# Stepwise changes to an antibody Fv against 8-oxo-dGTP diphosphatase

Target, 8-oxo-dGTP diphosphatase from Actinomycetes (residues unprefixed): MAEHVVAVAAIVADGRALLAHRHPDREWYPDCWDLVGGHIDPGERPVDALRRECREELGIEVQDPIAVPMPSSDPAVEVHGFVVSSWSGTPTNLAPDEHDDLRWFGPDELDSLRLADPAILPVLTRVLRAQVGTDPSRIPLDGG

Starting Fv (heavy chain H: and light chain L:, each numbered sequentially): VH: QVQLQESGPGLVKPSQTLSLTCSFSGFSLSDVIDIGGWIRQPSGKGLEWLAYIRHDDFGRYNPSLKSRLTISKDTSKNQVSLKITSVTAADTAVYFCAREIRQSFAYWGQGTLVTVSS VL: DIQMTQSTSSLSASVGDRVTITCRASQRILLFLAWYQQKPGKAVKLLIYYADNLESGVPSRFSGSGSGTDYTLTISSLQQEDFATYFCQQSMNGRFTFGQGTKLEIK

In silico complex, binder last:
Amino acid sequence: MAEHVVAVAAIVADGRALLAHRHPDREWYPDCWDLVGGHIDPGERPVDALRRECREELGIEVQDPIAVPMPSSDPAVEVHGFVVSSWSGTPTNLAPDEHDDLRWFGPDELDSLRLADPAILPVLTRVLRAQVGTDPSRIPLDGG
Amino acid sequence: QVQLQESGPGLVKPSQTLSLTCSFSGFSLSDVIDIGGWIRQPSGKGLEWLAYIRHDDFGRYNPSLKSRLTISKDTSKNQVSLKITSVTAADTAVYFCAREIRQSFAYWGQGTLVTVSS
Amino acid sequence: DIQMTQSTSSLSASVGDRVTITCRASQRILLFLAWYQQKPGKAVKLLIYYADNLESGVPSRFSGSGSGTDYTLTISSLQQEDFATYFCQQSMNGRFTFGQGTKLEIK
């Protein structure tokens, strides 16, 4: 029985996914990389929550999000996942109390990250690898 | 081949500061986000996590010891260091450094014994 | 903090035995559990990460299972080199807590 219903965005470009690093002061899953998202409000459609959260946290207007199954390690949490490959605006951290960093990661970089929910890794990896072959394969090192 | 090597003083007097250094080989600290940290084990006892550090010098500490601990790194030397202030006999232990991957300690050093004795 | 309890501190077994070692968390830790092996004079070795994933280079006779609060490490056919102390570890919420350890001894 889910106590929390959330919408999350797998924002992807050039074979890479955008993740947000949860602020160290967060009560749950501090210092972990996570998908951008949040609770779905009462009466709100999941896709509308997804658009609202992306606007509020990143300052982007998503276009044509595609619903995908997204697992959760926590049975108290119901996740409505979306792949987002098109938007207007430039992703900017508009929620600095919640996230202290935004970064792009390629599929080979995800496996070693501290993820808030590692159960998303197979889905995210599959999404990213389905996009490989449209651009030269280049995976910049994070923070080096 | 990832390898970790602890270096420490062996013997420390009560009330002094214990300083430990971990040297990493087989990868560069500049190539990772989460690095790792320190775990200790008193003789015949269990393992106690002390601290970890990220590439950006953010450290997280065991809350029971936080006021006495400082973790730091020197990327140019590929080293992570731990200081424990105001040591007592309760701080006598084998100290391990370890590399963190997937919220687990994937690689460990051999450990270095530190004895706190007057 | 989340406490990890290994209720058995010492366990005697023979080569060839099937051995199970259990670990209980004071609250749900989902998949954030690892198992380690420690032998005197050797570096500690990671066996299992995320509750049931076998670390590279670890023999397939080792397996992990469990969910919620109760987790198990299984050695399907004990070998001479498996006599060691085994620790579980949780990693939920950015902190690490180890069980007290279970020493596996020759019967």

All structures and binding outcomes here are computational estimates, and none has been measured.

## Step 1. H:R60Y

H:R60, in CDR-H2, forms a salt bridge with D31, hydrogen-bonds to the P24 backbone and rests against P30. Changing it to tyrosine greatly weakens predicted binding. The variant cannot be placed reliably on the target, perhaps because a neutral, rigid ring cannot reproduce arginine's polar contacts.

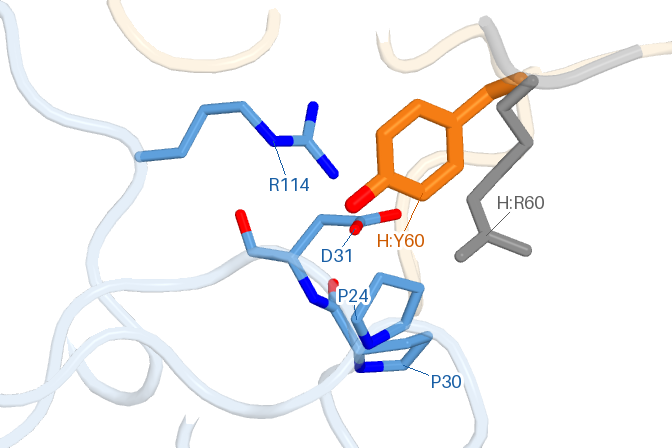
H:R60Y overlaid on the earlier pose near P24, P30, D31 and R114, with the old side chain gray, the new one orange and target residues blue. The close-ups each come from a single predicted structure, whose polar contacts are dashed; the text follows the consensus of the predictions, so the two can differ.

## Step 2. L:L30M, L:L31Y and L:Y50V

In CDR-L1, L:L30 touches D74 and L:L31 touches S73 and P118, while L:Y50 in CDR-L2 also meets P118. Together, the changes are predicted to weaken binding sharply. No dependable complex emerges. Packing around P118 may be disrupted, but no single change can be blamed.

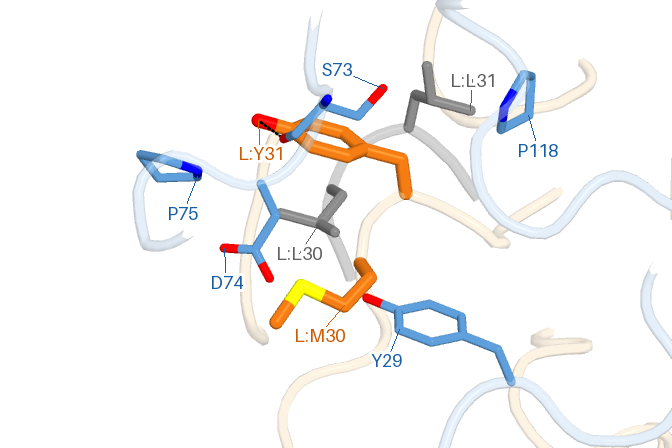
L:L31Y and L:L30M near Y29, S73, D74, P75 and P118.

## Step 3. H:R102N

H:R102, in CDR-H3, lies against D111 and forms a salt bridge with it. The asparagine variant is modelled as a far weaker binder than the current lead. Its placement is uncertain, plausibly because a short, neutral amide cannot preserve that ion pair.

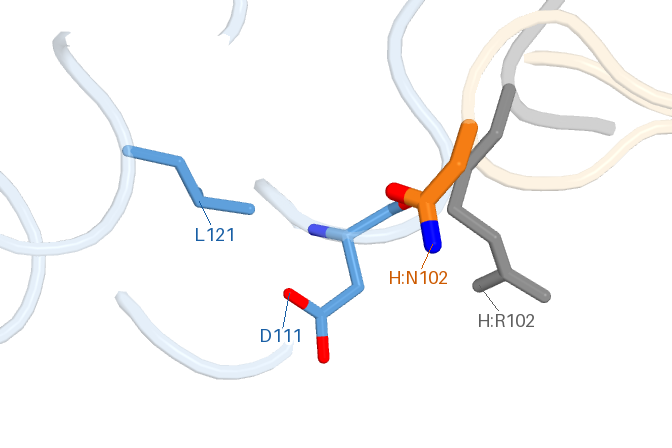
H:R102N with D111 and L121.

## Step 4. L:G94A

L:G94, in CDR-L3, only grazes P30 and R114. Should the binder carry alanine here, its affinity is expected to rise substantially, and this variant becomes the current lead. L:A94 brushes the same residues and also D31. Such light contacts hardly explain the gain; the methyl group may fill a small gap, or alanine may stiffen the loop.

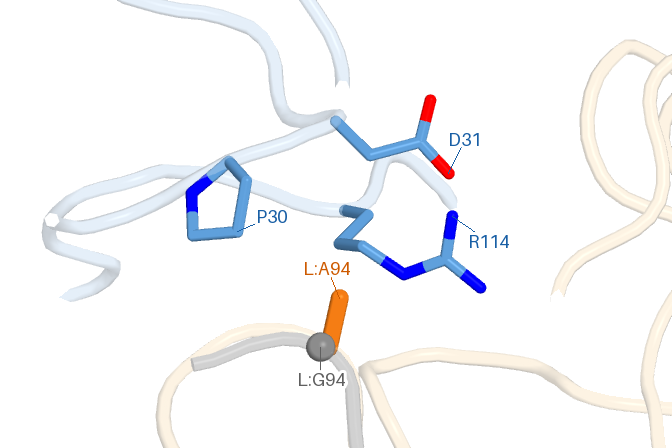
L:G94A with P30, D31 and R114.

## Step 5. H:Y52A

H:Y52, in CDR-H2, hydrogen-bonds to D31 and leans on R114. Truncation to alanine weakens predicted binding. H:A52 makes no lasting target contact, H:R60 now presses against the like-charged R114, and L:N93 loses its hydrogen bond to the Y29 backbone. Besides making its own contacts, the tyrosine may keep the two arginines apart.

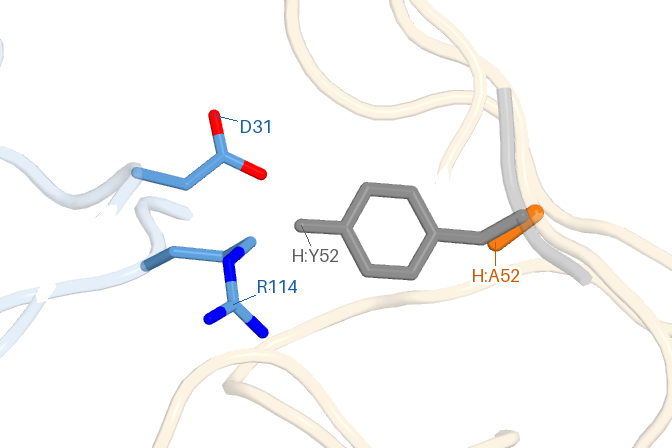
H:Y52A with D31 and R114.

## Step 6. H:I33S, H:Q103H and L:L31M

H:I33, in CDR-H1, sits against W33, R103 and F105. H:Q103, in CDR-H3, contacts R114 and hydrogen-bonds to the L115 backbone, while L:L31 meets S73 and P118. The combination is predicted to weaken binding greatly, and no reliable pose results. Serine may cover the aromatic patch poorly, although this step cannot separate the changes.

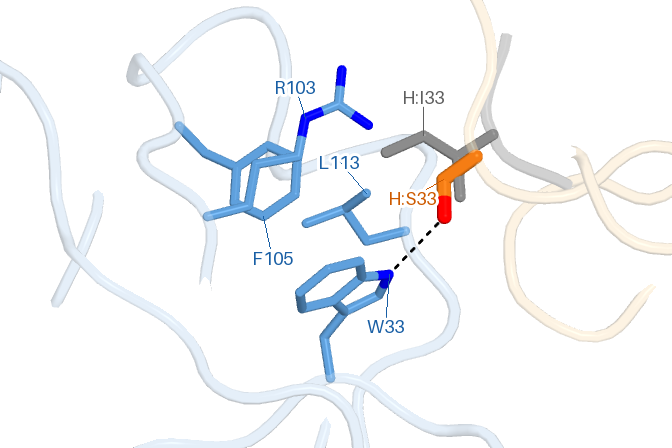
H:I33S with W33, R103, F105 and L113.

## Step 7. H:Q103E, L:Y50L and L:N93Y

H:Q103 engages R114 and L115, and L:Y50 covers P118. L:N93, in CDR-L3, touches P30 and hydrogen-bonds to the Y29 backbone. This variant is a much weaker predicted binder than the current lead. It has no trustworthy pose, so its contacts cannot show which change is responsible.

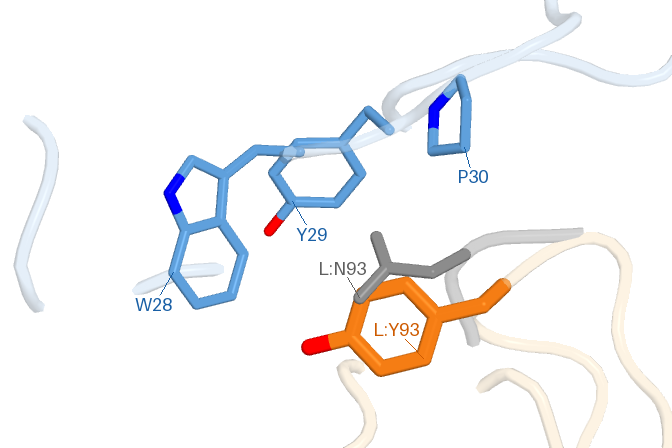
L:N93Y overlaid on the earlier pose near W28, Y29 and P30.

## Step 8. L:F32I

L:F32, in CDR-L1, contacts both Y29 and P118. With isoleucine here, affinity is expected to fall steeply. L:I32 keeps P118 but loses Y29, and the neighbouring L:L31 loses S73 and P118. The phenyl ring probably spans the site and supports the loop in a way the smaller, branched side chain cannot.

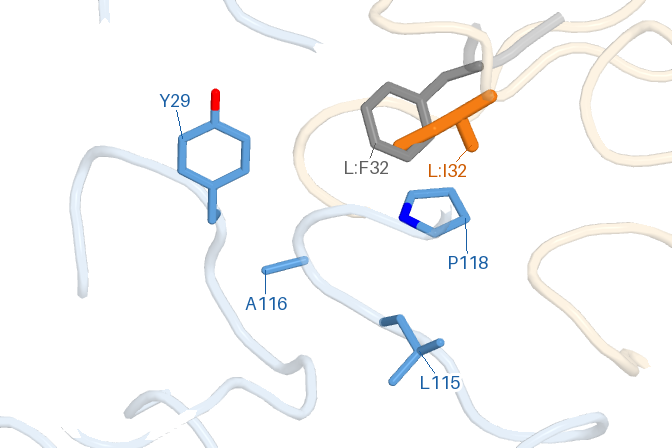
L:F32I with Y29, L115, A116 and P118.

## Step 9. H:I33Q, H:R54Q and L:N93I

H:I33 covers W33, R103 and F105, H:R54 in CDR-H2 forms salt bridges with D31 and D100, and L:N93 contacts Y29 and P30. These changes severely weaken predicted binding and leave the pose unresolved. Lost hydrophobic packing, charge pairing and hydrogen bonding could each contribute.

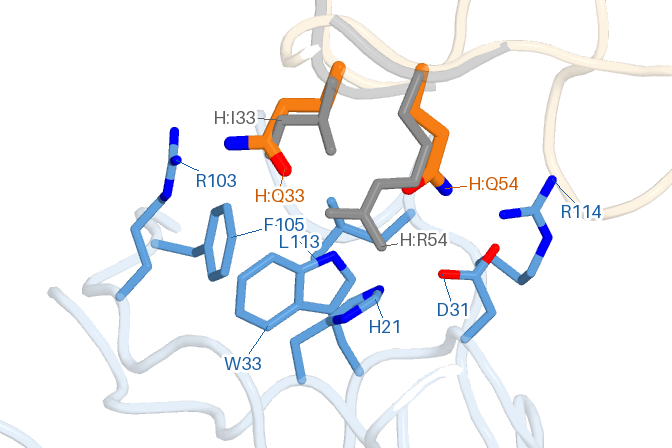
H:I33Q and H:R54Q overlaid on the earlier pose near H21, D31, W33, R103 and F105.

## Step 10. H:R102K

H:R102 still pairs with D111 in the current lead. Lysine, which keeps the positive charge, is predicted to weaken binding greatly. No convincing complex is obtained. Charge alone therefore seems insufficient, and the site may need the reach and multiple hydrogen-bond donors of arginine's guanidinium group.

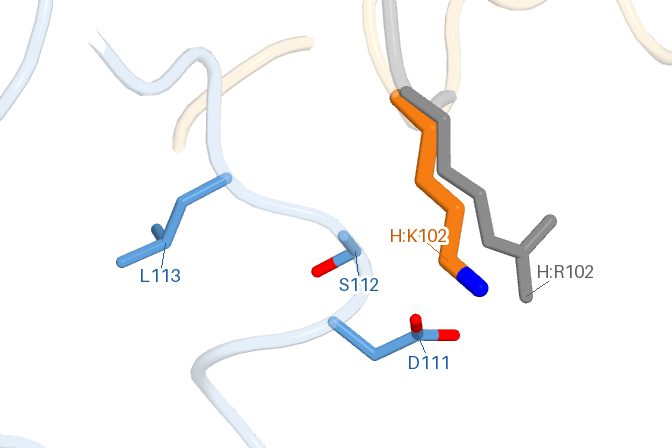
H:R102K overlaid on the earlier pose near D111, S112 and L113.

## Step 11. H:R102Y

Tyrosine replaces the same arginine opposite D111. The variant is computed to be a far weaker binder than the current lead and has no well-defined pose. Aromatic bulk apparently substitutes no better than an amide or an amine, again suggesting a specific need for arginine.

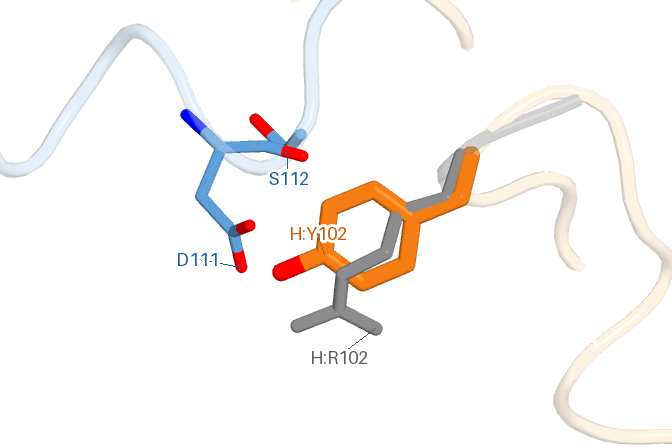
H:R102Y overlaid on the earlier pose near D111 and S112.

## Step 12. L:Y50G

L:Y50 lies against P118. Should the binder carry glycine instead, its predicted affinity drops sharply. The variant cannot be positioned with confidence. Aromatic rings pack favourably against proline, so losing that surface is a likely cause, possibly compounded by added flexibility.

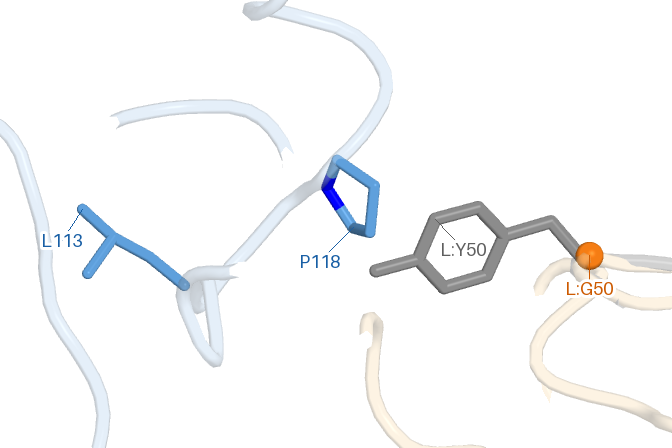
L:Y50G overlaid on the earlier pose near L113 and P118.

## Step 13. H:Q103H

H:Q103 rests on R114 and hydrogen-bonds to the L115 backbone. Histidine strengthens predicted binding and joins L:G94A in the current lead. H:H103 keeps both contacts, so no new partner explains the gain; its ring may simply hold them more rigidly. The loss in step 6 thus probably arises from the other changes or their combination with this one.

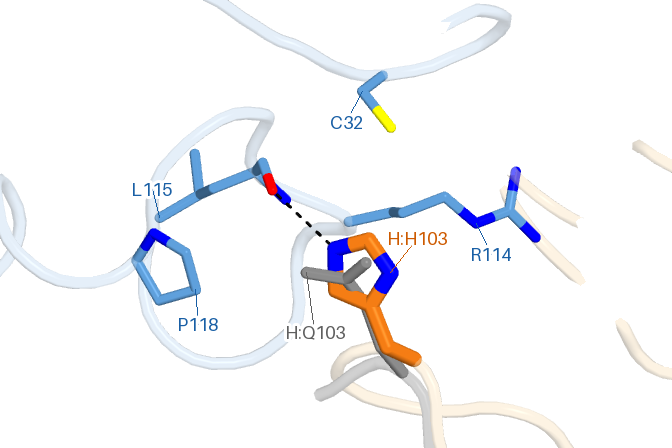
H:Q103H with C32, R114, L115 and P118.

## Step 14. H:I33T, L:M92F and L:R95T

H:I33 contacts W33, R103 and F105. In CDR-L3, L:M92 touches Y29, while L:R95 has no consistent target partner. The set is predicted to weaken binding.

H:T33 keeps its neighbours and adds a hydrogen bond to W33, and L:F92 reaches both W28 and Y29. Elsewhere, H:R60 regains a salt bridge with D31, L:N93 hydrogen-bonds to the E27 backbone, and H:D56 approaches the like-charged D100. That repulsion or reduced hydrophobicity at H:T33 may outweigh the added contacts, but neither is tested alone.

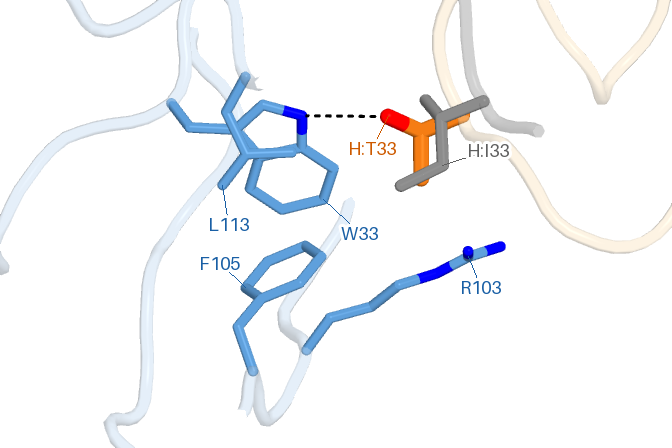
H:I33T with W33, R103, F105 and L113.

## Step 15. H:D56N, L:L31I and L:M92F

H:D56, in CDR-H2, has no persistent target contact, L:L31 meets S73 and P118, and L:M92 meets Y29. The variant is a stronger predicted binder than the current lead and replaces it.

L:I31 and L:F92 keep those partners, and H:N56 still has none. H:I33 gains L113, H:D34 hydrogen-bonds to the R114 backbone and L:A94 settles against P30, although L:N93 loses its bond to Y29. Removing a negative charge near D100 may help, as may reshaped packing, but the credit belongs to the set.

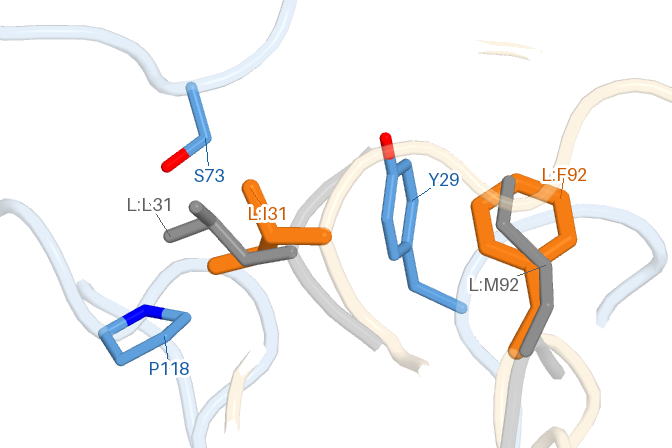
L:L31I and L:M92F with Y29, S73 and P118.

## Step 16. H:F58Y, H:E100D and L:L30I

H:F58 in CDR-H2 lies against P24 and D31, H:E100 in CDR-H3 forms a salt bridge with R114, and L:L30 touches D74. With these changes, affinity is expected to hold roughly steady, and the current lead is retained. All those contacts persist and L:I30 adds S73, while H:Y52 loses a hydrogen bond to R114. These conservative changes may be individually neutral or may offset one another.

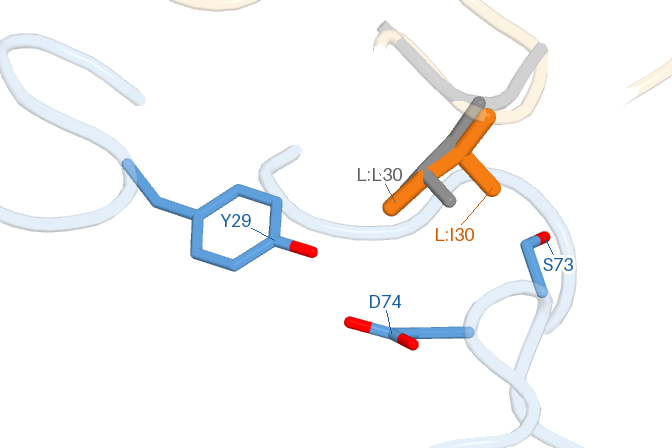
L:L30I with Y29, S73 and D74.

## The final design and what the target favors

The best design carries H:D56N, H:Q103H, L:L31I, L:M92F and L:G94A. Its interface is modelled with confidence, and its predicted binding is far stronger than at the start.

Final sequence: VH: QVQLQESGPGLVKPSQTLSLTCSFSGFSLSDVIDIGGWIRQPSGKGLEWLAYIRHNDFGRYNPSLKSRLTISKDTSKNQVSLKITSVTAADTAVYFCAREIRHSFAYWGQGTLVTVSS VL: DIQMTQSTSSLSASVGDRVTITCRASQRILIFLAWYQQKPGKAVKLLIYYADNLESGVPSRFSGSGSGTDYTLTISSLQQEDFATYFCQQSFNARFTFGQGTKLEIK

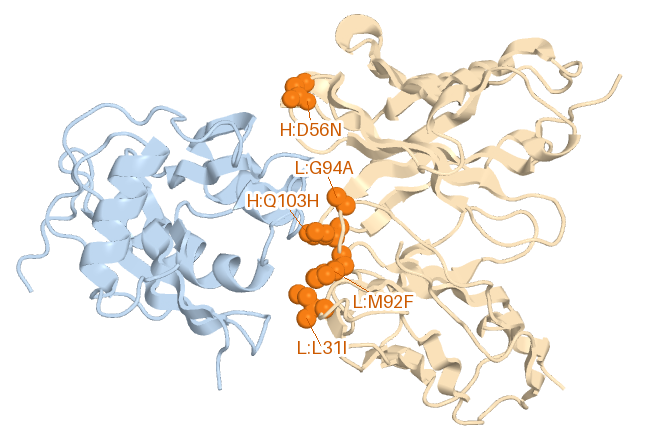
The final complex, with the target pale blue, the binder pale orange and side chains that differ from the start as orange spheres.

The predictions favor arginines along the target's acidic surface. The clearest case is H:R102 opposite D111, where even lysine fares poorly. H:R60, bonded to the P24 backbone, is preferred over tyrosine. H:R54 pairs with D31 and D100, and L:R28 with D74, though neither is tested alone. The target's R114 is met by the acidic H:D34 and H:E100 and by rings that can hydrogen-bond, H:Y52 and H:H103.

Around Y29 and P118, the models favor aromatic side chains at L:F32 and L:Y50, flanked by the hydrophobic L:I31 and L:F92. Beside P30, the small L:A94 is preferred to glycine. The W33 and F105 patch appears to suit the nonpolar H:I33, although its polar replacements are tested only in combinations.

The predictions argue against replacing the interface arginines, shrinking the contacting aromatics or bringing like charges together. Extra contacts alone do not ensure better predicted binding, and the gains here come from modest changes that preserve the main interactions.